# An antibody Fv against the putative pre-16S rRNA nuclease of Burkholderia mallei

The starting design is an antibody Fv that sits across a helix and the neighbouring strands of its target, the putative pre-16S rRNA nuclease of Burkholderia mallei. Nothing here is measured: all structures and outcomes are computed predictions.

Target sequence: MSAALSRDATLLAFDYGEKRIGVAVGNLLTRTARALVIVRNLNREHRFKAVGELIAEWKPDALVVGLPLHPDGAPHEMTQRAMRFGNQLNGRFNLPVSWVDERYSSVEARAGLRARGDAADRVDAEAARVILQQYLDGLPDHHEFN

Starting design: VH: QVQLQESGPGLVKPSETLSLTCTVSGFSISYYFWHWVRQAPGKGLEWLGVILIGGATYYNTPFTSRLTISVDTSKNQFSLKLSSVTAADTAVYYCAREDFGPFDHWGQGTLVTVSS VL: EIVLTQSPDFQSVTPKEKVTITCRASQSVWDLLHWYQQKPDQSPKLLIKHATILESGIPSRFSGSGSGTDFTLTINSLEAEDAATYYCQQTDEFPYTFGQGTKLEIK

Folding the sequences together gives this model.
């Protein structure tokens, strides 16, 4: 059950991957997202230490996590791992968290970036930006947070 | 206030399909993960499966060939179908909402008896 | 599949006693373990989430501790209404699993 957010709330979004986690930041007032950084996904302690440092720095009011699925809606090999990550985010940091279905945002962005030969770090951080932008674009005019 | 309510036939004949629907009120079904759990008389809780946002499903191993979970977002409902039932499928069936791990809301449960 | 083993299976207790129920996981589930109470003819009710966080509306006599493989639910000063079956649950990986249950009865 999500708490109501202020009009100027700051959000962090995560694109969970096997080796890297893409991170983006956005704001409800501007309703825009930008790619921020990647976190190397070495082990549970390392990734949550790095995420904790980002949360301490940016002081977000809410978090967003992408849920990877195949284009037909079938479970992706990363789906359960992303769920585990989101569950731990919710338990460790006591912040509102929301899921975003990645099928309609990150696949197209990743394909475009790979076609241009962009570095993997930029691809992963840009995927997180697309996830957060999709979330922001989907919010009603009343700033409802789910 | 989030509420879940199971509905469906309480008696099913062996070899037929058990069909239940969970109606969700007070919140949109599109933003959470939705589970089915059952409990045979006098026994513990058994996780059956989940449907995620976007329609992806996971089923507990013994049920992968017999279980289907589906969602109807226009009615704010999700459903369970369990085919080829036997007396071993007699149980109270619960629907539940997952909020990043724990199941924070449960239906009242409905007893389904499989009997000739 | 992650097996959760609760101890004890059954306990008959006197009101106002401290009660401890344990749950042991067959592999680490980190803090992704939750506790439920089920009274006769009722659905389960969430008590403790993420091993240690008390669910809103649950009396403060309930608490949870542990991480990894060893978890404990504690009821300080048991009340008659606490007679129920208690289950632990892990949500670290599918299939999600429950412990076999611990039934508490009042003497």
């Amino acid at each position: 059950m999500s708490a109501a957010l202020s009009r100027d709330a700051t959000l962090l979004a995560f694109d969970y991957g096997e080796k890297r986690i893409g991170v983006a930041v956005g704001n409800l007032l501007t309703r825009t997202a930008r790619a921020l950084v990647i976190v190397r996904n070495l082990n549970r302690e390392h990734r949550f230490k790095a995420v904790g440092e980002l949360i301490a720095e940016w002081k977000p009011d809410a978090l967003v996590v992408g849920l990877p699925l195949h284009p037909d809606g079938a479970p992706h090999e990363m789906t359960q791992r992303a769920m585990r990550f989101g569950n731990q985010l919710n338990g460790r940091f006591n912040l509102p968290v929301s899921w975003v279905d990645e099928r309609y945002s990150s696949v197209e962005a990743r394909a475009g970036l790979r076609a241009r030969g962009d570095a993997a770090d930029r691809v992963d951080a840009e995927a997180a930006r697309v996830i957060l932008q999709q979330y922001l674009d989907g919010l009603p005019d009343h700033h409802e947070f789910n | 206030q989030v509420q879940l309510q199971e509905s469906g036939p309480g008696l099913v004949k062996p070899s037929e399909t058990l069909s239940l629907t969970c109606t969700v009120s007070g919140f949109s079904i599109s933003y959470y993960f939705w589970h089915w759990v059952r409990q045979a008389p006098g026994k513990g809780l058994e996780w059956l499966g989940v449907i995620l946002i976007g329609g992806a499903t996971y089923y507990n191993t013994p049920f992968t060939s017999r279980l289907t979970i589906s969602v109807d977002t226009s009615k704010n409902q999700f459903s369970l179908k369990l085919s080829s039932v036997t007396a071993a499928d007699t149980a109270v069936y619960y629907c539940a909402r997952e909020d990043f791990g724990p199941f924070d809301h449960w239906g009242q449960g409905t007893l389904v008896t499989v009997s000739s | 599949e992650i097996v959760l083993t609760q101890s004890p299976d059954f306990q008959s207790v006197t009101p106002k006693e401290k009660v401890t129920i344990t749950c042991r996981a067959s592999q680490s589930v980190w803090d992704l373990l939750h506790w439920y109470q089920q009274k006769p003819d009722q659905s389960p009710k969430l008590l403790i989430k993420h091993a240690t966080i008390l669910e809103s509306g649950i009396p403060s006599r309930f608490s949870g501790s542990g991480s990894g493989t060893d978890f404990t639910l504690t009821i300080n000063s048991l009340e008659a209404e606490d007679a129920a079956t208690y289950y632990c649950q892990q949500t670290d990986e599918f299939p999600y699993t429950f412990g076999q249950g611990t039934k508490l009865e009042i003497k």

Numbering is sequential along each chain. Heavy-chain Phe33, Leu52 and Ile53 cover a hydrophobic patch formed by target Leu67, Met83 and Trp99, with heavy-chain Phe100 alongside. The light chain follows the polar face of the target helix from Gln80 to Gln88 and on to Gly91.

Each trial is compared with the template, the best design so far, and its mutations carry forward only if they improve on it.

## Trial 1: valine in place of light-chain Asp92

Q: Light-chain Asp92 forms salt bridges with target Arg44 and Arg84. Is the valine variant predicted to be a stronger binder?

A: No, a far weaker one, with no reliable placement on the target. Losing a negative charge beside these arginines is the likely cause.

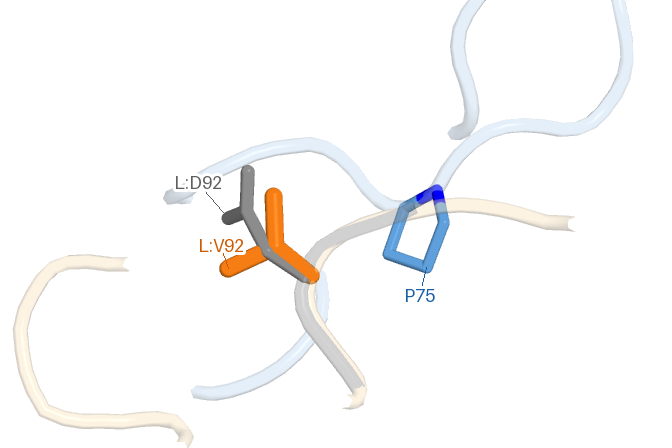
Valine (orange) in place of light-chain Asp92 (gray), with target Pro75 (blue) and the old binder laid onto the new pose. In every panel, a dashed line is a polar contact in that particular model; a bond that most other predictions lack is treated as absent in the text.

## Trial 2: alanine in place of heavy-chain Phe100

Q: Heavy-chain Phe100 lies against target Gly86, Asn87, Asn90 and the strand from Val97 to Trp99. Does alanine impair predicted binding?

A: No, binding is left about intact. Alanine touches only target Asn90, so the ring seems to contribute little despite its broad contact.

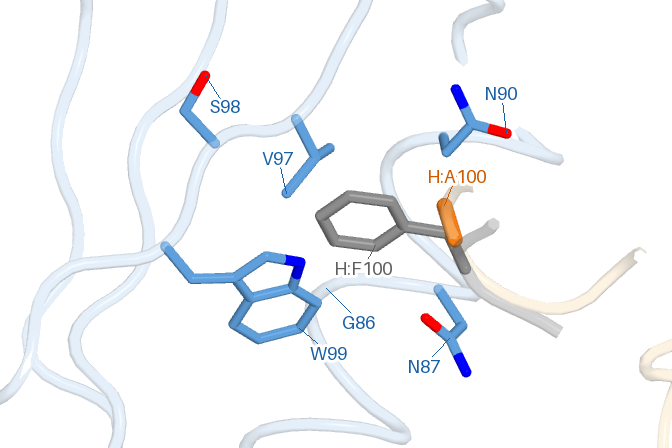
Alanine in place of heavy-chain Phe100, with target Asn87, Asn90 and Trp99.

## Trial 3: histidine in place of heavy-chain Glu98

Q: Heavy-chain Glu98 only grazes target Met83 and Asn87. Is the histidine variant a predicted improvement over the template?

A: No, it's a step backward. Histidine hydrogen-bonds to target Asn87, but heavy-chain Ile53 and Tyr58 lose their packing against target Leu67 and Pro75, respectively. The ring may unsettle the surrounding fit.

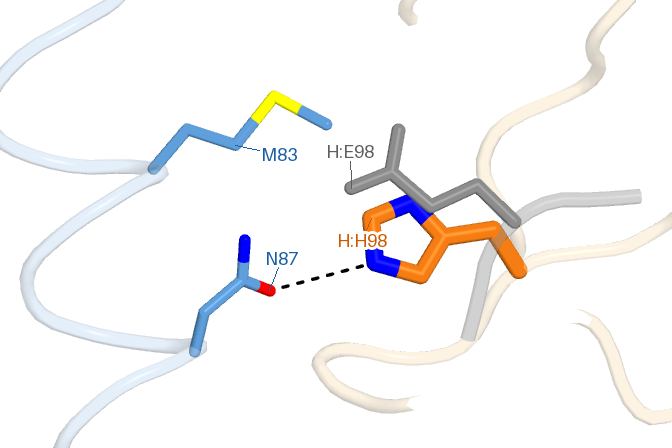
Histidine in place of heavy-chain Glu98, with target Met83 and Asn87.

## Trial 4: tyrosine in place of heavy-chain Gly54, aspartate in place of light-chain Trp30

Q: The glycine's backbone hydrogen-bonds to target Arg103, and the tryptophan rests on target Arg44 and Glu45. What is the expected affinity change on replacing both?

A: A decrease. Aspartate pairs with target Arg44 and hydrogen-bonds to Gln88, while tyrosine lies against target Asp101 and Arg103 without the backbone bond. That loss may matter, but neither mutation is tested alone here.

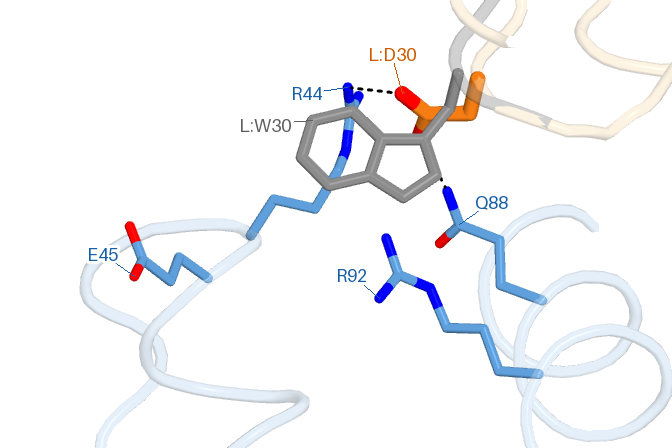
Aspartate in place of light-chain Trp30, with target Arg44, Glu45, Gln88 and Arg92.

## Trial 5: aspartate in place of light-chain Trp30, leucine in place of light-chain Phe94

Q: The tryptophan touches target Arg44 and Glu45, and the phenylalanine touches target Gln80 and Met83. Is this variant predicted to be a stronger binder?

A: Yes, far stronger, and it becomes the template. Aspartate forms salt bridges with target Arg44 and Arg92 and a hydrogen bond to Gln88, while leucine keeps the phenylalanine's contacts. An acid plausibly suits this basic patch, but the gain belongs to the pair.

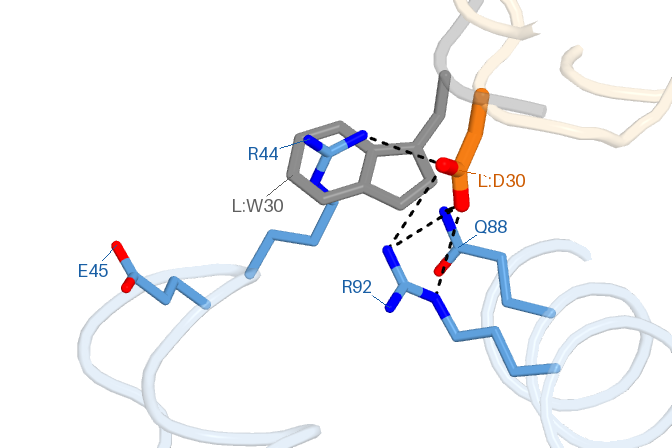
Aspartate in place of light-chain Trp30, with target Arg44, Glu45, Gln88 and Arg92.

## Trial 6: aspartate in place of light-chain Glu93

Q: Light-chain Glu93 makes a salt bridge with target Arg84. Does the shorter acid impair predicted binding?

A: No, binding is about unchanged. Aspartate keeps the bridge, suggesting that either length can reach the flexible arginine.

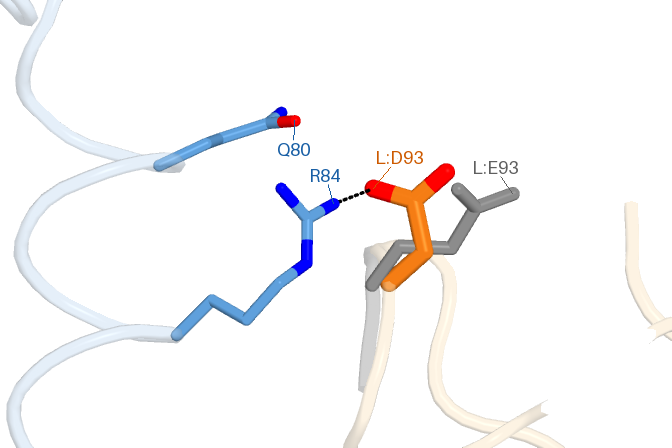
Aspartate in place of light-chain Glu93, with target Gln80 and Arg84.

## Trial 7: asparagine in place of heavy-chain Phe100

Q: The phenylalanine spans the target's helix at Asn90 and its strand from Val97 to Trp99. Is the asparagine variant a predicted improvement?

A: Yes, an improvement, and it becomes the template. Asparagine hydrogen-bonds to target Asn90 and the backbone of Val97. With polar groups lining this site, a compact amide probably fits more comfortably than a bulky ring.

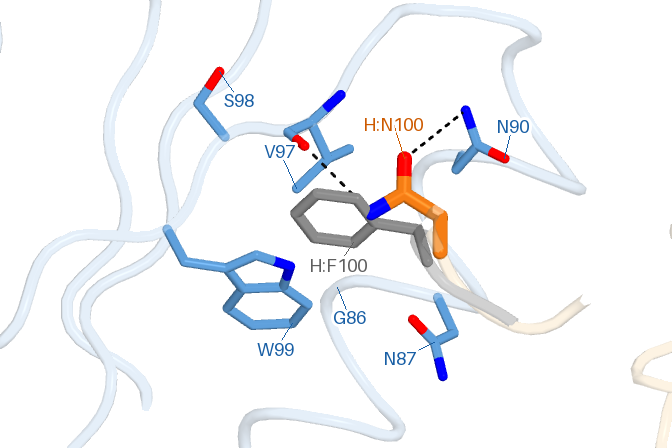
Asparagine in place of heavy-chain Phe100, with target Asn90, Val97 and Trp99.

## Trial 8: alanine in place of heavy-chain Asn100

Q: Heavy-chain Asn100 hydrogen-bonds to target Asn90 and Val97. What is the expected affinity change with alanine?

A: None to speak of. Alanine still touches target Asn90 but cannot make those side-chain bonds, so modest size may matter as much as hydrogen bonding. Asparagine stays in the template.

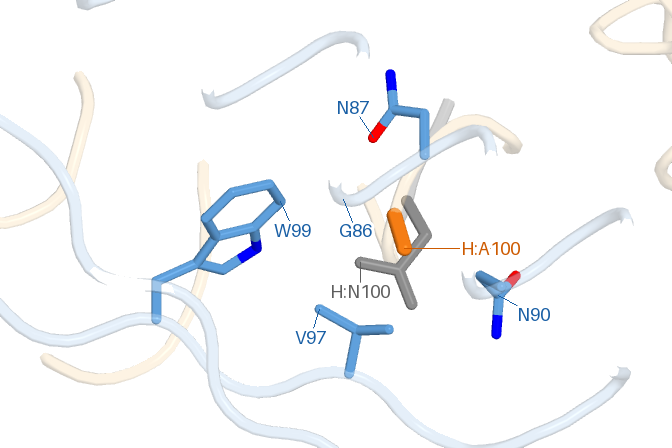
Alanine in place of heavy-chain Asn100, with target Asn90, Val97 and Trp99.

## Trial 9: threonine in place of light-chain His50

Q: Light-chain His50 hydrogen-bonds to target Asn90 and rests on Gly91. Is the threonine variant predicted to be a stronger binder?

A: No, it is modelled to bind about as well. Threonine keeps the contact with target Gly91, and the lost hydrogen bond appears dispensable.

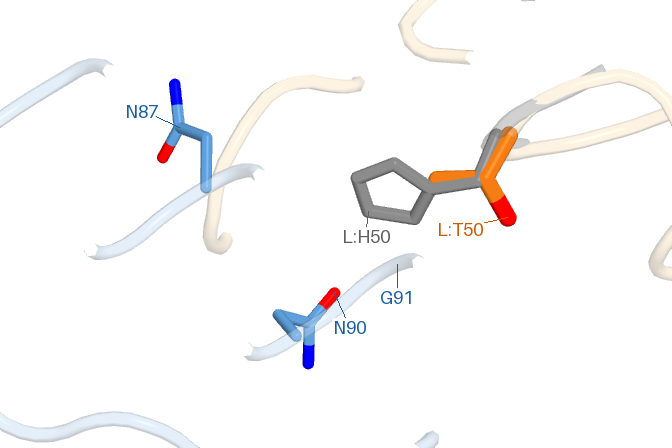
Threonine in place of light-chain His50, with target Asn87, Asn90 and Gly91.

## Trial 10: methionine in place of heavy-chain Asn100

Q: The asparagine hydrogen-bonds to target Asn90 and the Val97 backbone. Does methionine impair predicted binding?

A: Yes, predicted binding is impaired. Methionine lies against target Asn90, Val97 and Trp99 without hydrogen bonding. Unlike alanine, it may be long enough to shield polar groups from water while offering them no good partner.

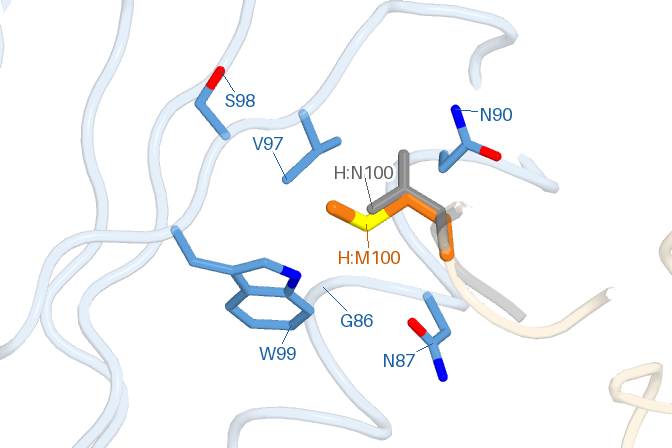
Methionine in place of heavy-chain Asn100, with target Asn90, Val97 and Trp99.

## Trial 11: phenylalanine in place of heavy-chain Asn100, glutamine in place of light-chain Asp30

Q: The asparagine bonds to target Asn90 and Val97, and the aspartate to target Arg44, Gln88 and Arg92. Is this variant a predicted improvement?

A: No, it's a large step backward. Phenylalanine trades hydrogen bonds for broad packing, and glutamine keeps the bond to target Gln88 but neither salt bridge. Trial 7 suggests the ring explains part of the drop, and the lost charge may add to it.

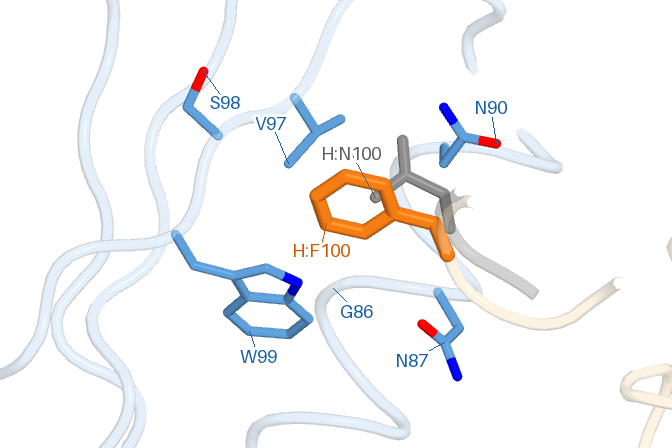
Phenylalanine in place of heavy-chain Asn100, with target Asn90, Val97 and Trp99.

## Trial 12: phenylalanine in place of heavy-chain Ile53

Q: Heavy-chain Ile53 nestles against target Leu67, Trp99, Val100 and Asp101. What is the expected affinity change with phenylalanine?

A: A decrease. The ring touches the same residues, so local contacts do not explain it. Heavy-chain Asn100 loses its hydrogen bond to target Asn90, hinting that the extra bulk shifts the fit.

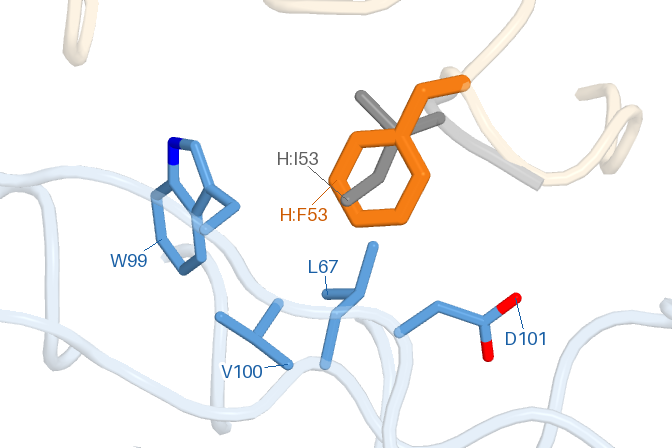
Phenylalanine in place of heavy-chain Ile53, with target Leu67, Trp99, Val100 and Asp101.

## Trial 13: isoleucine in place of heavy-chain Ala56

Q: Heavy-chain Ala56 touches Pro75 in a target loop. Is the isoleucine variant predicted to be a stronger binder?

A: No, it comes out about the same. Isoleucine reaches target Leu69, Pro71 and Arg103, but packing is lost elsewhere at target Leu67, Gln80 and Met83. The gains and losses may cancel.

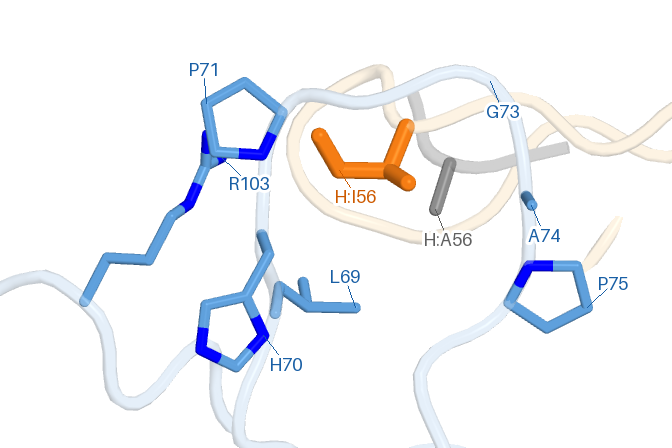
Isoleucine in place of heavy-chain Ala56, with target Leu69, Pro71, Pro75 and Arg103.

## Trial 14: isoleucine in place of heavy-chain Asn100

Q: The asparagine links target Asn90 and the Val97 backbone through hydrogen bonds. Does isoleucine impair predicted binding?

A: Yes, severely. Isoleucine presses against target Asn87, Asn90, Val97 and Trp99, while contacts with target Pro75 and the salt bridge to Arg92 disappear. A nonpolar side chain that branches close to the backbone may crowd this site and displace the binder.

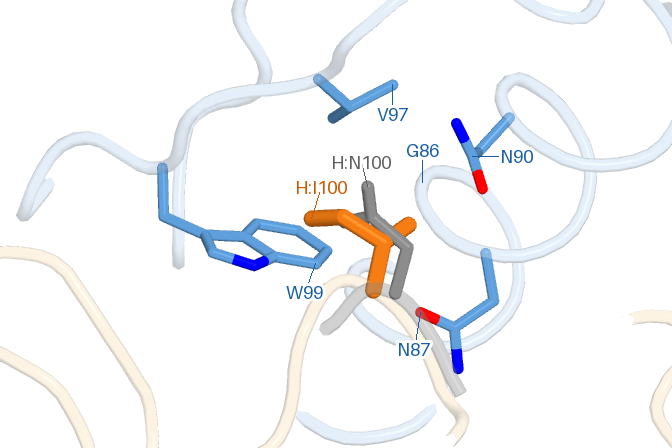
Isoleucine in place of heavy-chain Asn100, with target Asn87, Asn90, Val97 and Trp99.

## Trial 15: phenylalanine in place of light-chain Leu94

Q: Light-chain Leu94 touches target Gln80 and Met83, and its backbone hydrogen-bonds to that glutamine. Is restoring phenylalanine a predicted improvement?

A: No, it's on par. Phenylalanine makes the same contacts, so either hydrophobic side chain seems to serve. Leucine alone is therefore unlikely to explain trial 5.

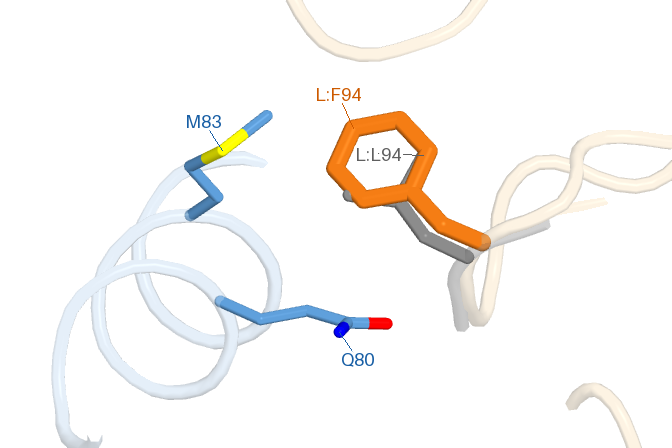
Phenylalanine in place of light-chain Leu94, with target Gln80 and Met83.

## Trial 16: arginine in place of light-chain Ile53

Q: Light-chain Ile53 only brushes target Gly91. What is the expected affinity change with arginine?

A: A slight increase, and this variant becomes the template. Arginine hydrogen-bonds to target Asn94 and to both the side chain and backbone of target Asn90. Its length probably brings hydrogen-bond donors within reach of the polar end of the helix.

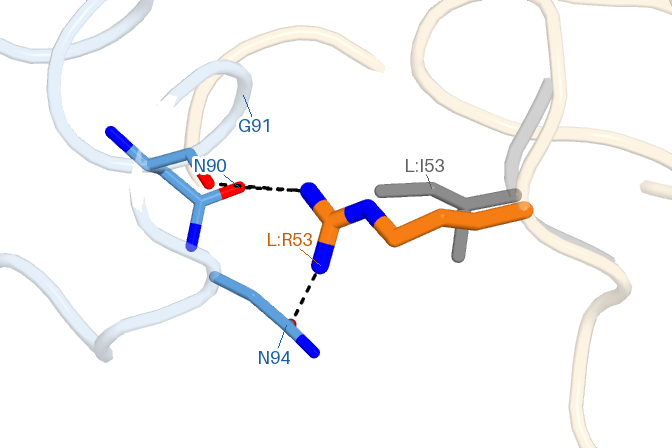
Arginine in place of light-chain Ile53, with target Asn90, Gly91 and Asn94.

## Trial 17: glycine in place of heavy-chain Tyr31, glutamate in place of heavy-chain Asp99

Q: The tyrosine skims target Met1 and Gly138, and the aspartate scarcely reaches target Met1. Is this variant predicted to be a stronger binder?

A: No, it is expected to bind about as well. Glycine grazes target Trp99, and glutamate hydrogen-bonds to target Ser2. Both positions seem peripheral, though opposing effects could cancel.

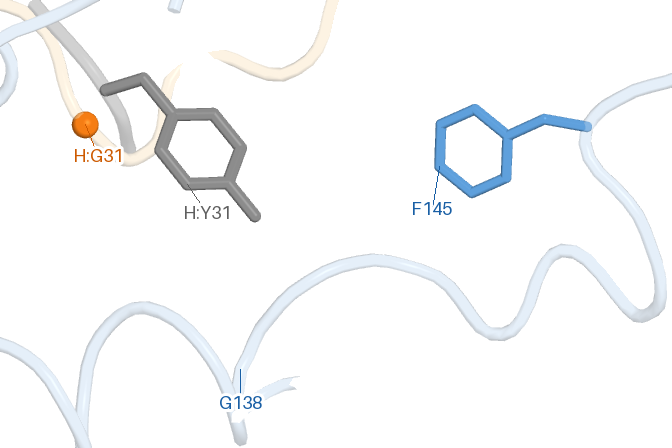
Glycine in place of heavy-chain Tyr31, with target Gly138 and Phe145.

## Trial 18: threonine in place of light-chain His50, beside light-chain Arg53

Q: The histidine still touches target Gly91 and hydrogen-bonds to target Asn90, a partner it now shares with the arginine. Does threonine impair predicted binding?

A: No, binding is left about intact. Threonine retains only the contact with target Gly91, again suggesting that the histidine's hydrogen bond adds little.

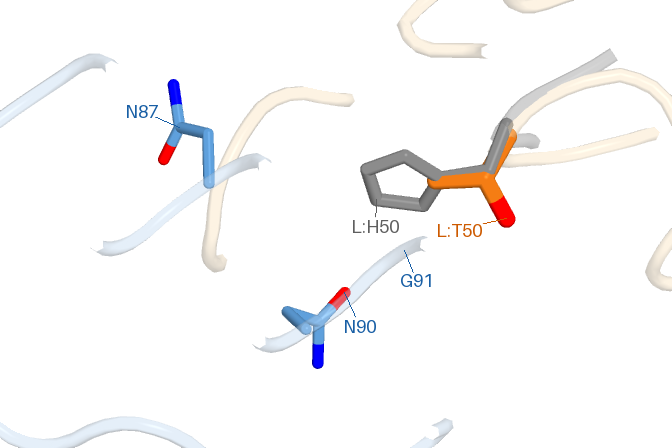
Threonine in place of light-chain His50, with target Asn87, Asn90 and Gly91.

## Trial 19: tryptophan in place of light-chain Asp30

Q: In this template, the aspartate hydrogen-bonds to target Gln88 and pairs with target Arg92. Is restoring tryptophan a predicted improvement?

A: No, it's on par. Tryptophan leans on target Arg44, which may offset the lost polar contacts. Either mutation from trial 5 can thus be undone singly in a later template, and the contacts do not explain their large joint gain.

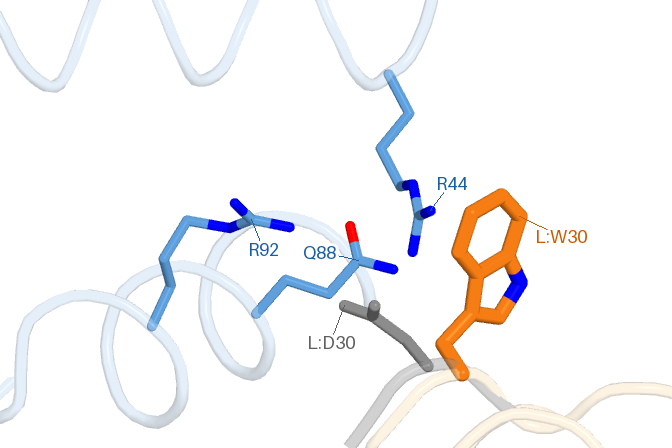
Tryptophan in place of light-chain Asp30, with target Arg44, Gln88 and Arg92.

## The final design

The best design overall comes from trial 16 and is predicted to bind far better than the start, with a confidently modelled interface. It carries asparagine in place of heavy-chain Phe100 and, on the light chain, aspartate in place of Trp30, arginine in place of Ile53 and leucine in place of Phe94.

Final design: VH: QVQLQESGPGLVKPSETLSLTCTVSGFSISYYFWHWVRQAPGKGLEWLGVILIGGATYYNTPFTSRLTISVDTSKNQFSLKLSSVTAADTAVYYCAREDNGPFDHWGQGTLVTVSS VL: EIVLTQSPDFQSVTPKEKVTITCRASQSVDDLLHWYQQKPDQSPKLLIKHATRLESGIPSRFSGSGSGTDFTLTINSLEAEDAATYYCQQTDELPYTFGQGTKLEIK

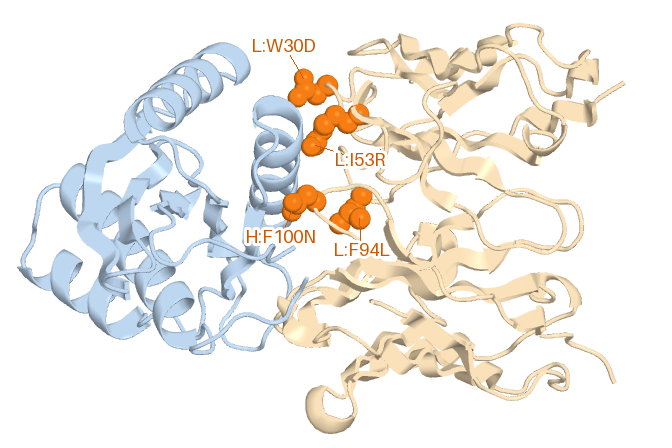
The whole final complex, with the target pale blue, the binder pale orange and side chains that differ from the start as orange spheres.

## What this target wants from a binder

The predictions favor light-chain acids facing the target's arginines, above all light-chain Asp92 at target Arg84, with either acid at light-chain position 93. They favor light-chain Asp30 and Leu94 as a pair, although either position alone tolerates its original aromatic residue.

Around target Asn90, they favor a compact side chain at heavy-chain position 100: asparagine, with alanine about level. Light-chain Arg53 adds a slight gain at the helix end, while light-chain position 50 accepts histidine or threonine. Heavy-chain Phe33, Leu52 and Ile53 remain the hydrophobic cover for target Leu67, Met83 and Trp99, though the first two are untested.

The predictions argue against valine at light-chain position 92 and, on the heavy chain, against bulky nonpolar residues at 100, phenylalanine at 53 and histidine at 98. Tyrosine in place of heavy-chain Gly54 is also suspect, but it appears only alongside another mutation.